# Fitting a nanobody to a mixed surface on a Microbacterium nuclease

Nonpolar side chains gain from being covered, whereas charged ones pay for leaving water unless they find a partner. The site studied here, on a nuclease from Microbacterium, set both kinds close together across strands, loops and a helical edge. The binder was a 126-residue nanobody. All structures and effects on binding came from computation, and nothing was measured.

Target, possibly one domain of the enzyme: MSDNVIREVLPMQRAVVSAWPSAWIDALAMCADADGVALVTLAGERILLDARVRLGAGEPVAFHPVAEVLAVGGELIRARRR

Starting nanobody: EVQLVESGGGLVQAGDSLRLSCTASGRTLSNYLTAWFRQAPGKEREFVSVINLSSGYTDYADSVRGRFSISADSAKNTVYLQMNSLKPEDTAVYYCAVLVRPIAEGEIPPPSEVHWGQGTQVTVSS

This is the structural model for those sequences.
């Protein structure tokens, strides 16, 4: 069993991402800390996520709202919407 | 390729106003997310404000809400940050940034990138 939760997504999450690639939304990181991640999407929506990730302000990311997966620099990270 | 030039920084006193400009060349800003960030010496870069030019959506960091206003002039391909009631804590290099989505489609997620300006210094004396 892996304890590296930040870098692993569940098999079902991978399946949803693969089956529904059009659901990805581009976003810009506003901030991230131990309590969560704030994004602003290209459509102009602020999204708050529970995710164990360090993001610099201004980092480009993508969020899959159906699978609840965040993509950062080619890595997929579990990210539960608050 | 987009290139961004910030201008309008300077030295002002607390309580003064200042307007920053971010002018883009190479591409229009009309379909992109444009944001201001700032970085003070010895601190991490922080988000200030964002505008989506096509929808008109704007948002602000809590520390500047009510004092700063973001706007755009599409004809000049320019985004503005109006900074009122400036405080010494606002002292920083201010950067504009554009979230750009490359044309190519690929695996998930589609690649996207941020282009940064070189920054403009704002110094607020007490």
């Amino acid at each position: 069993m892996s304890d590296n939760v930040i870098r692993e997504v569940l098999p079902m999450q991978r399946a949803v991402v693969s089956a529904w690639p059009s659901a990805w939304i581009d976003a810009l990181a506003m901030c991230a800390d131990a309590d969560g991640v704030a994004l602003v999407t290209l459509a102009g929506e602020r999204i708050l996520l529970d995710a164990r990730v360090r993001l610099g302000a201004g980092e480009p990311v993508a969020f899959h709202p159906v699978a609840e997966v965040l993509a950062v620099g080619g890595e997929l990270i579990r990210a539960r919407r608050r | 390729e987009v290139q961004l030039v910030e201008s309008g920084g300077g030295l002002v006193q607390a309580g003064d106003s200042l307007r920053l400009s971010c002018t883009a060349s190479g591409r229009t800003l009309s379909n992109y997310l444009t944001a201001w960030f700032r970085q003070a010496p010895g601190k991490e870069r922080e988000f200030v404000s964002v505008i989506n030019l096509s929808s008109g959506y704007t948002d602000y960091a809590d520390s500047v809400r009510g004092r700063f206003s973001i706007s755009a002039d599409s004809a000049k391909n320019t985004v503005y940050l109006q900074m009122n009631s400036l405080k010494p804590e606002d002292t920083a290099v201010y950067y504009c940034a554009v979230l750009v989505r490359p044309i190519a489609e690929g695996e998930i997620p589609p690649p996207s990138e941020v282009h940064w300006g070189q920054g403009t210094q704002v110094t607020v004396s007490s």

Numbering runs sequentially along each chain rather than by an antibody scheme. Mutations always refer to the binder, and each variant was made from the best design so far and compared with it.

## S55L and R101P

S55, in CDR2, had no lasting contact with the target, while R101, in CDR3, formed a salt bridge with target D26. For the S55L and R101P variant, the predicted binding was better, and both mutations were carried forward.

L55 reached target A43, and P101 lay against target D26 and L42. Added nonpolar contact, perhaps with a stiffer loop, may have outweighed the lost ion pair, though neither mutation was tested alone.

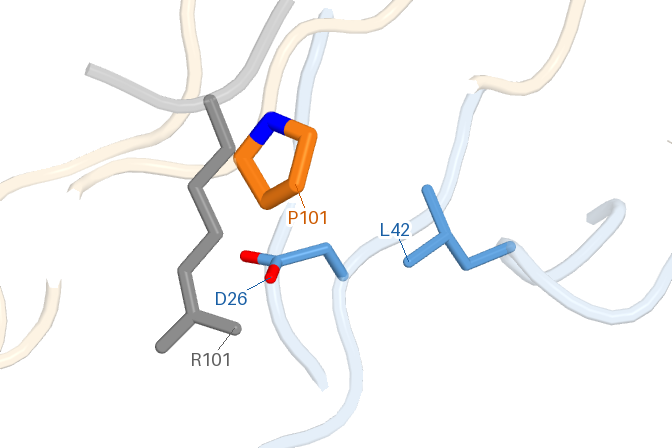
R101P beside target D26 and L42, with the old side chain gray, the new one orange and target residues blue. Throughout, dashed lines are the polar contacts of just the one model drawn; the discussion ignores those that don't recur across predictions.

## P102Y and V114W

In CDR3, P102 grazed target D26, and V114 rested on target L28 and P60. These mutations, placed in the best design so far, shifted predicted binding very unfavorably and were discarded.

No reliable complex emerged. Tryptophan may have been too large for the valine's place, or the loop may have needed its proline.

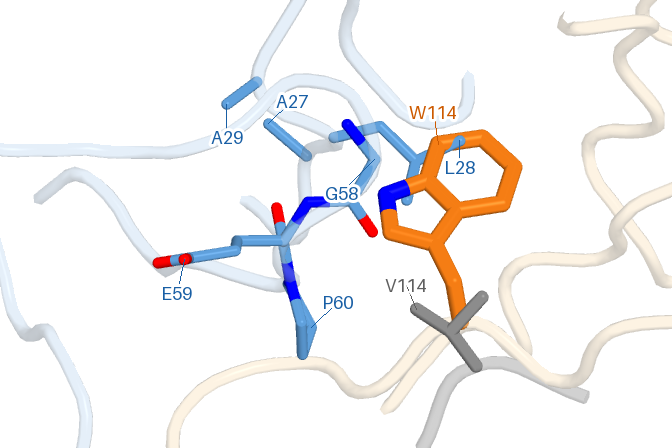
V114W near target L28, G58 and P60, with the variant overlaid on the earlier design's pose.

## D59N and S112W

D59, in CDR2, paired with target R46, and S112, in CDR3, hydrogen-bonded to target D26. With the binder modified through D59N and S112W, its predicted affinity fell steeply, and neither was kept.

The variant could not be placed with confidence. Asparagine removed a charge, but crowding by a large indole at 112 was at least as plausible a cause.

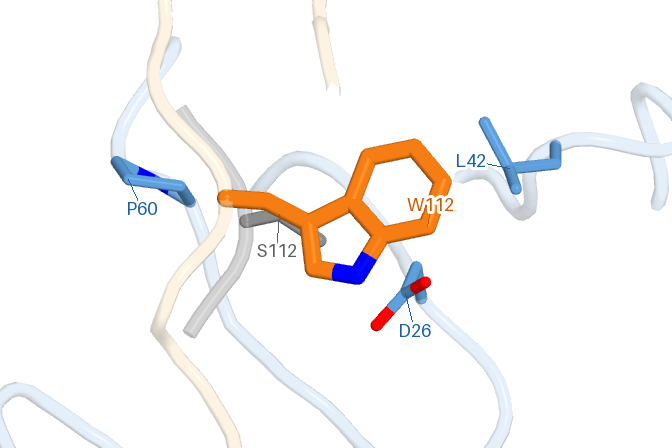
S112W with target D26, L42 and P60.

## A104R and S112G

A104, in CDR3, made no persistent contact, and S112 still held its hydrogen bond to target D26. Given A104R and S112G, modelled binding rose, and this variant became the best design so far.

R104 lay along target W24, hydrogen-bonded to its backbone and formed a salt bridge with target D26. G112 only brushed target P60, while binder P109 gained contact with target A62. Arginine probably suited the spot because it could serve an aromatic residue and an acid together, although glycine may also have helped the loop settle.

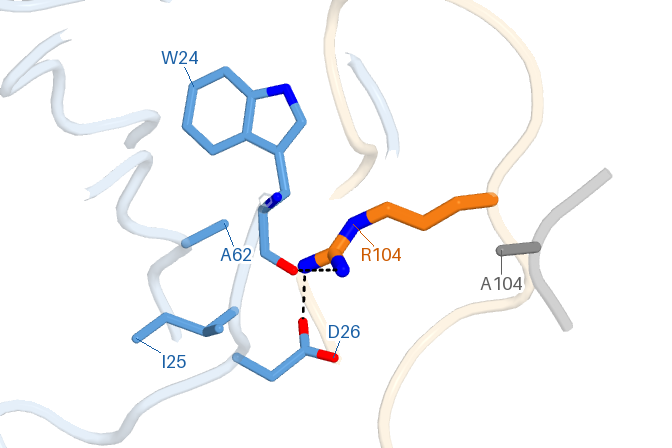
A104R beside target W24, I25 and D26.

## Y57F and I108S

Y57, in CDR2, lay against target G44, and I108, in CDR3, covered target G74 and L76. According to the model, Y57F with I108S probably left affinity about the same, so the pair was not adopted.

F57 touched target A43 and G44, while S108 lost its hold and binder P109 left target A62 and A71. Elsewhere, binder L99 and P111 gained contact with target P60, and P111 with target V61 too. Gains and losses may have cancelled.

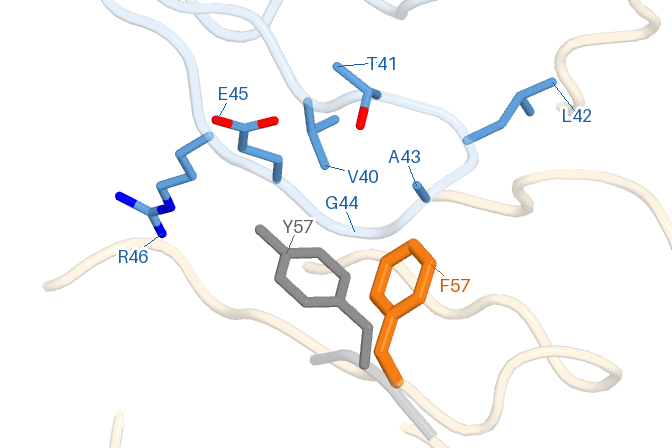
Y57F beside the target segment from V40 to R46.

## Y57E and L99I

Y57 again started against target G44, while L99, in CDR3, spanned target D26, A27, L28 and L42. With Y57E and L99I, the binder was predicted to hold the target far more loosely, and the pair was dropped.

E57 merely skimmed target A43 and G44. I99 retained only target L28, and binder P101 lost target D26. Isoleucine branches closer to the backbone than leucine, which may have spoiled the fit, while glutamate offered no flat ring to lay over a glycine.

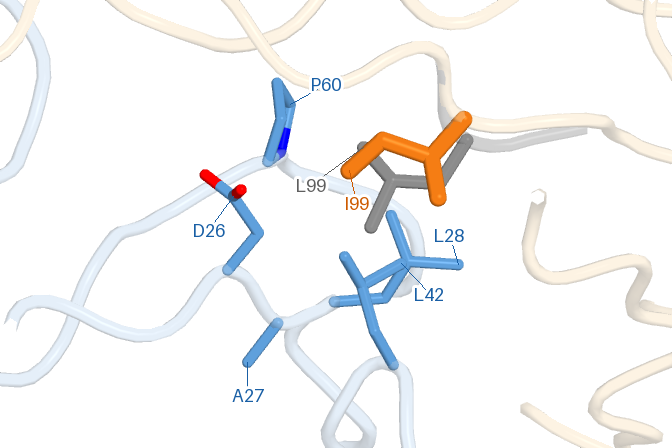
L99I with target D26, A27, L28, L42 and P60.

## L33M and L99I

L33, in CDR1, contacted target L28, V40 and L42, sharing the two leucines with binder L99. For the L33M and L99I variant, the computed interface was far weaker, and both leucines stayed.

M33 kept only target L42, I99 kept only target L28, and binder P101 again lost target D26. Both replacements were hydrophobic, suggesting that this patch demanded a particular shape as well.

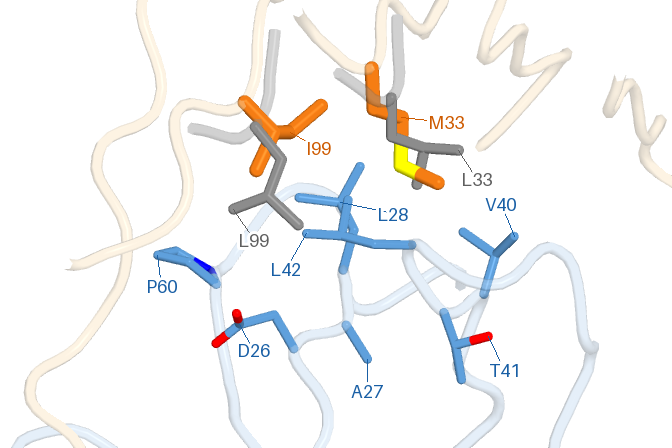
L33M and L99I near target L28, V40 and L42.

## L99I and E107D

L99 covered target D26, A27, L28 and L42. E107, in CDR3, touched and hydrogen-bonded to target S18, and its backbone bonded to target W24. Introducing L99I and E107D moved predicted binding sharply downward, and neither was retained.

D107 preserved the glutamate's contacts, whereas I99 held target L28 and L42 but lost D26 and A27. L99I was the likeliest culprit, since it had now accompanied a large loss with three different partners.

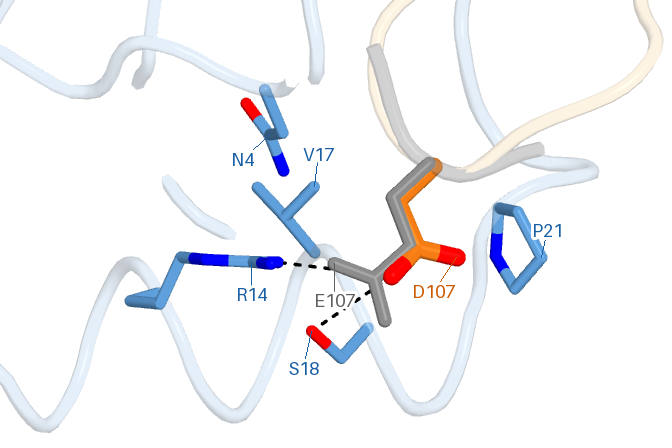
E107D near target V17, S18 and P21.

## Y32L and Y57F

Y32, in CDR1, was in marginal contact with target L42, and Y57 rested on target G44. When the binder was modified through Y32L and Y57F, its expected affinity rose, and both were carried forward.

L32 remained marginal, F57 reached target E45 as well as G44, and binder L33 gained target T41. Shedding the hydroxyl may have let the ring at 57 sit better, or L32 may have repositioned its neighbor. Y57F had brought no net gain alongside I108S, so the credit remained unresolved.

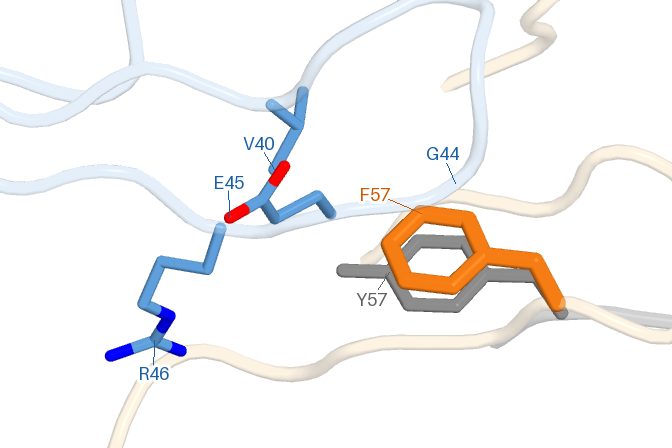
Y57F with target V40, G44, E45 and R46.

## D59M and R104Y

D59 formed a salt bridge with target R46, and R104 engaged target W24 and D26. Predicted binding, given D59M and R104Y, stayed about level, and the best design so far was unchanged.

M59 settled against target M30, V40 and R46, while Y104 only grazed target W24. The framework salt bridge from binder E44 to target R54 also vanished. New nonpolar contact, including binder F57 on target V40, may have compensated. The lost ion pairs were apparently not indispensable.

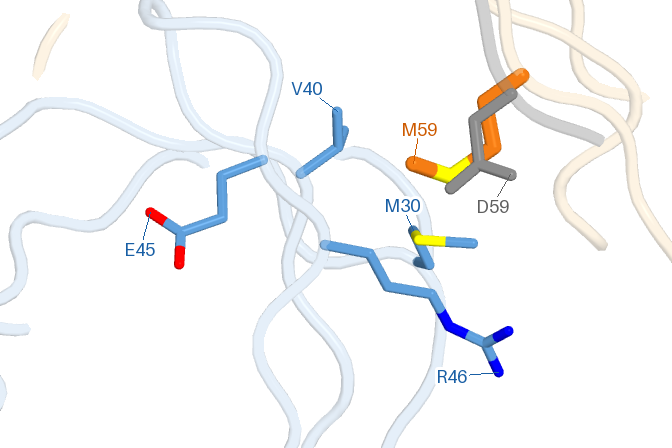
D59M with target M30, V40, E45 and R46.

## D59G and L99D

D59 paired with target R46, and L99 lay across target D26, A27 and L28. By the model's estimate, D59G with L99D probably lowered affinity greatly, and both were rejected.

No trustworthy binding arrangement was found. Aspartate at 99 would have put a charge against target L28 and near the like charge of D26. Glycine at 59, unlike methionine, offered nothing in exchange for the salt bridge.

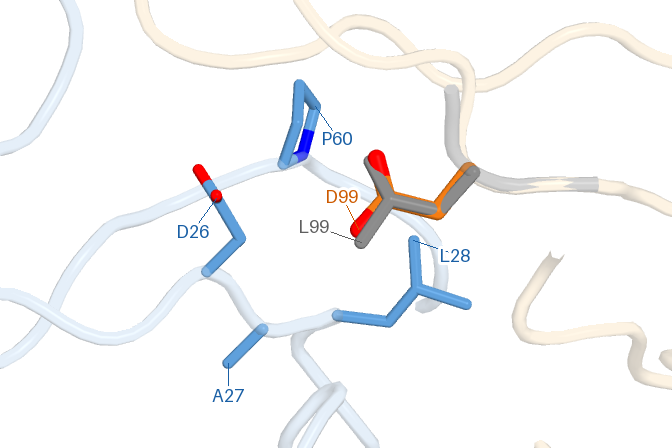
L99D near target D26, A27 and L28, with the variant superimposed on the earlier design's pose.

## A35V and E107Y

A35, in CDR1, lightly touched target L28, while E107 made hydrogen bonds to target S18 and W24. With A35V and E107Y, the binder was expected to bind far more loosely, so neither was kept.

V35 made fuller contact with target L28. Y107 still lay against target S18, but the hydrogen bonds were gone, and binder F57 lost target E45. The ring may have displaced the loop, or valine may have crowded the central patch.

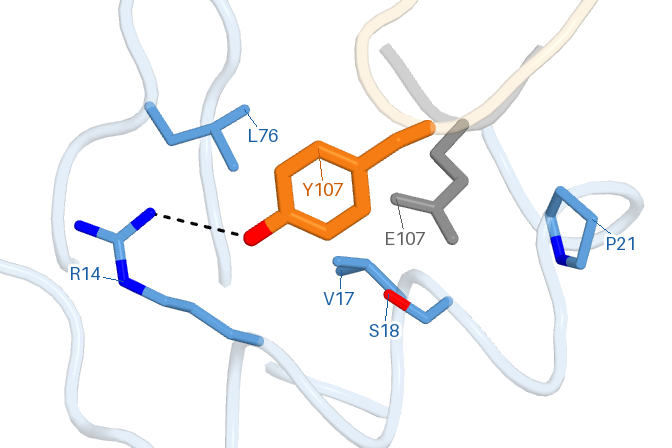
E107Y near target R14, V17, S18 and P21.

## F57S and G112L

F57 covered target G44 and E45, and G112 just brushed target P60. For the F57S and G112L variant, predicted binding was far worse, and it was set aside.

Its placement on the target was uncertain. Serine removed the aromatic cover, while leucine added bulk where tryptophan had also accompanied a large loss. Either could have been responsible.

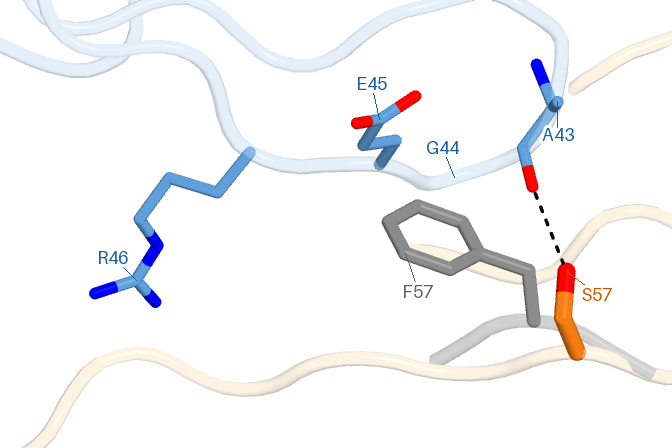
F57S with target A43, G44, E45 and R46.

## N52S and V114I

N52, in CDR2, hydrogen-bonded to the backbone of target L42, and V114 rested on target P60. Placed in the best design so far, N52S and V114I shifted modelled binding unfavorably and were not adopted.

S52 lost steady contact, probably being too short to reach. I114 spread over target L28, G58 and P60, but binder L33 lost target L28 and the salt bridge to target R54 disappeared. The larger side chain may have gained contact at its neighbors' expense.

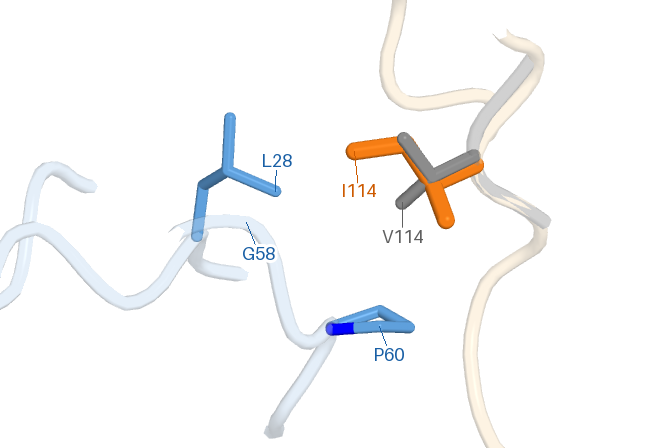
V114I with target L28, G58 and P60.

## R104L and P109W

R104 engaged target W24 and D26, while P109, in CDR3, nestled against target W24, A62 and A71. Once the binder carried R104L and P109W, its predicted affinity fell, and both were discarded.

L104 disengaged, W109 kept only target W24, and the salt bridge to target R54 was again lost. Leucine could not supply arginine's polar bonds, and tryptophan seemingly fitted the small alanines less well than proline.

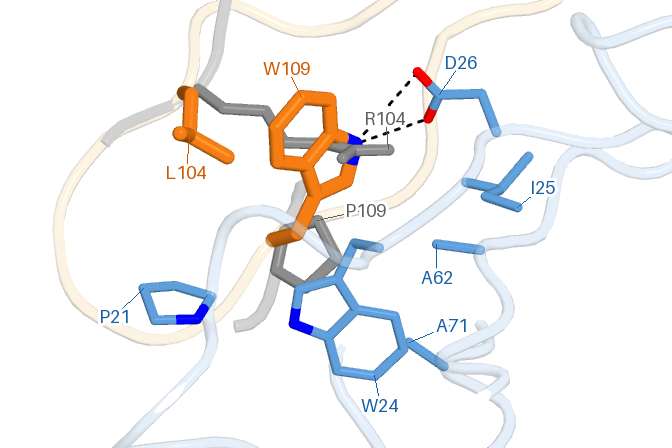
R104L and P109W near target W24, D26, A62 and A71.

## L33Y and R104K

L33 contacted target L28, V40, T41 and L42, and R104 bridged target W24 and D26. Given L33Y and R104K, computed binding dropped steeply, and neither was carried forward.

The model gave no dependable complex. Lysine preserved the charge, and a variant with tyrosine at 104 had held level, so crowding by Y33 seemed the likelier cause.

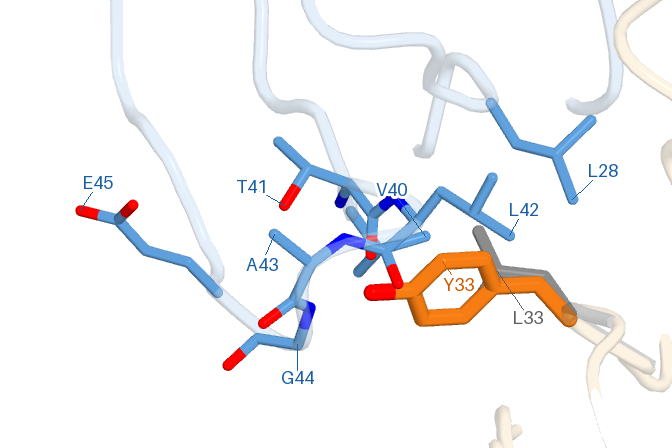
L33Y near target L28, V40, T41 and L42, with the variant overlaid on the earlier design's pose.

## R104W and V114Y

R104 made its polar bonds to target W24 and D26, and V114 touched target P60. The model indicated that R104W with V114Y probably cut affinity greatly, and the pair was dropped.

W104 lay against target W24 without those bonds. Y114 touched target G58 and P60 and hydrogen-bonded to the G58 backbone, but binder L33 lost target V40 and T41, and binder F37 lost target A57. Despite some new contacts elsewhere, the larger rings may have shifted the binder off its best fit.

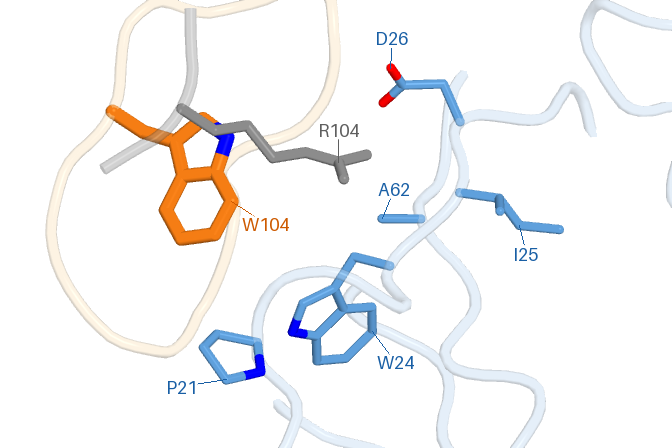
R104W near target P21, W24 and D26.

## What this target wants from a binder

The best design overall carried Y32L, S55L, Y57F, R101P, A104R and S112G. It was predicted to bind far better than the starting nanobody, with a confidently modelled interface.

Final nanobody: EVQLVESGGGLVQAGDSLRLSCTASGRTLSNLLTAWFRQAPGKEREFVSVINLSLGFTDYADSVRGRFSISADSAKNTVYLQMNSLKPEDTAVYYCAVLVPPIREGEIPPPGEVHWGQGTQVTVSS

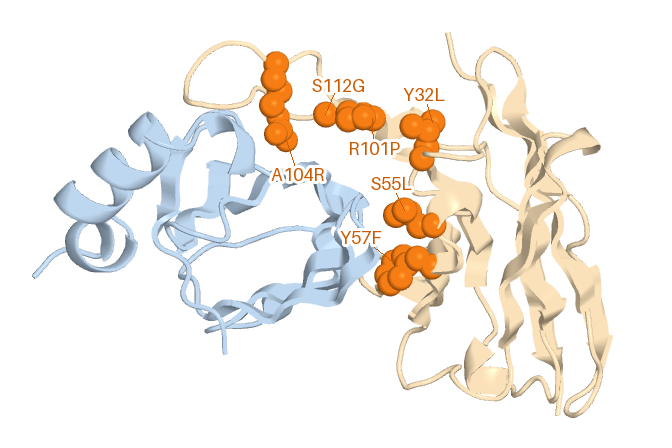
The whole final complex, with the target pale blue, the binder pale orange and side chains that differ from the start as orange spheres.

The predictions favored a closely fitted nonpolar center, with binder leucines at 33 and 99 around target L28, and proline at 101 against target L42. Along target A43 to E45, they favored leucine at 55 and an aromatic ring at 57. Compact residues suited CDR3: proline at 109, glycine at 112 and valine at 114. Framework residues F37, F47 and W116, never mutated, extended the contact over target M30, A57 and G58.

Around this center, the favored design placed polar groups with specific partners: N52 with the backbone of target L42, E107 with target S18, R104 with target W24 and D26, and D59 with target R46. The last two appeared replaceable when nonpolar contact was gained in exchange.

The predictions argued against isoleucine or an acid at 99, replacing the leucine at 33, small or charged residues at 57, and added bulk at 112 or 114. Because mutations came in pairs, these preferences remain inferences, the best supported being to keep leucine at 99.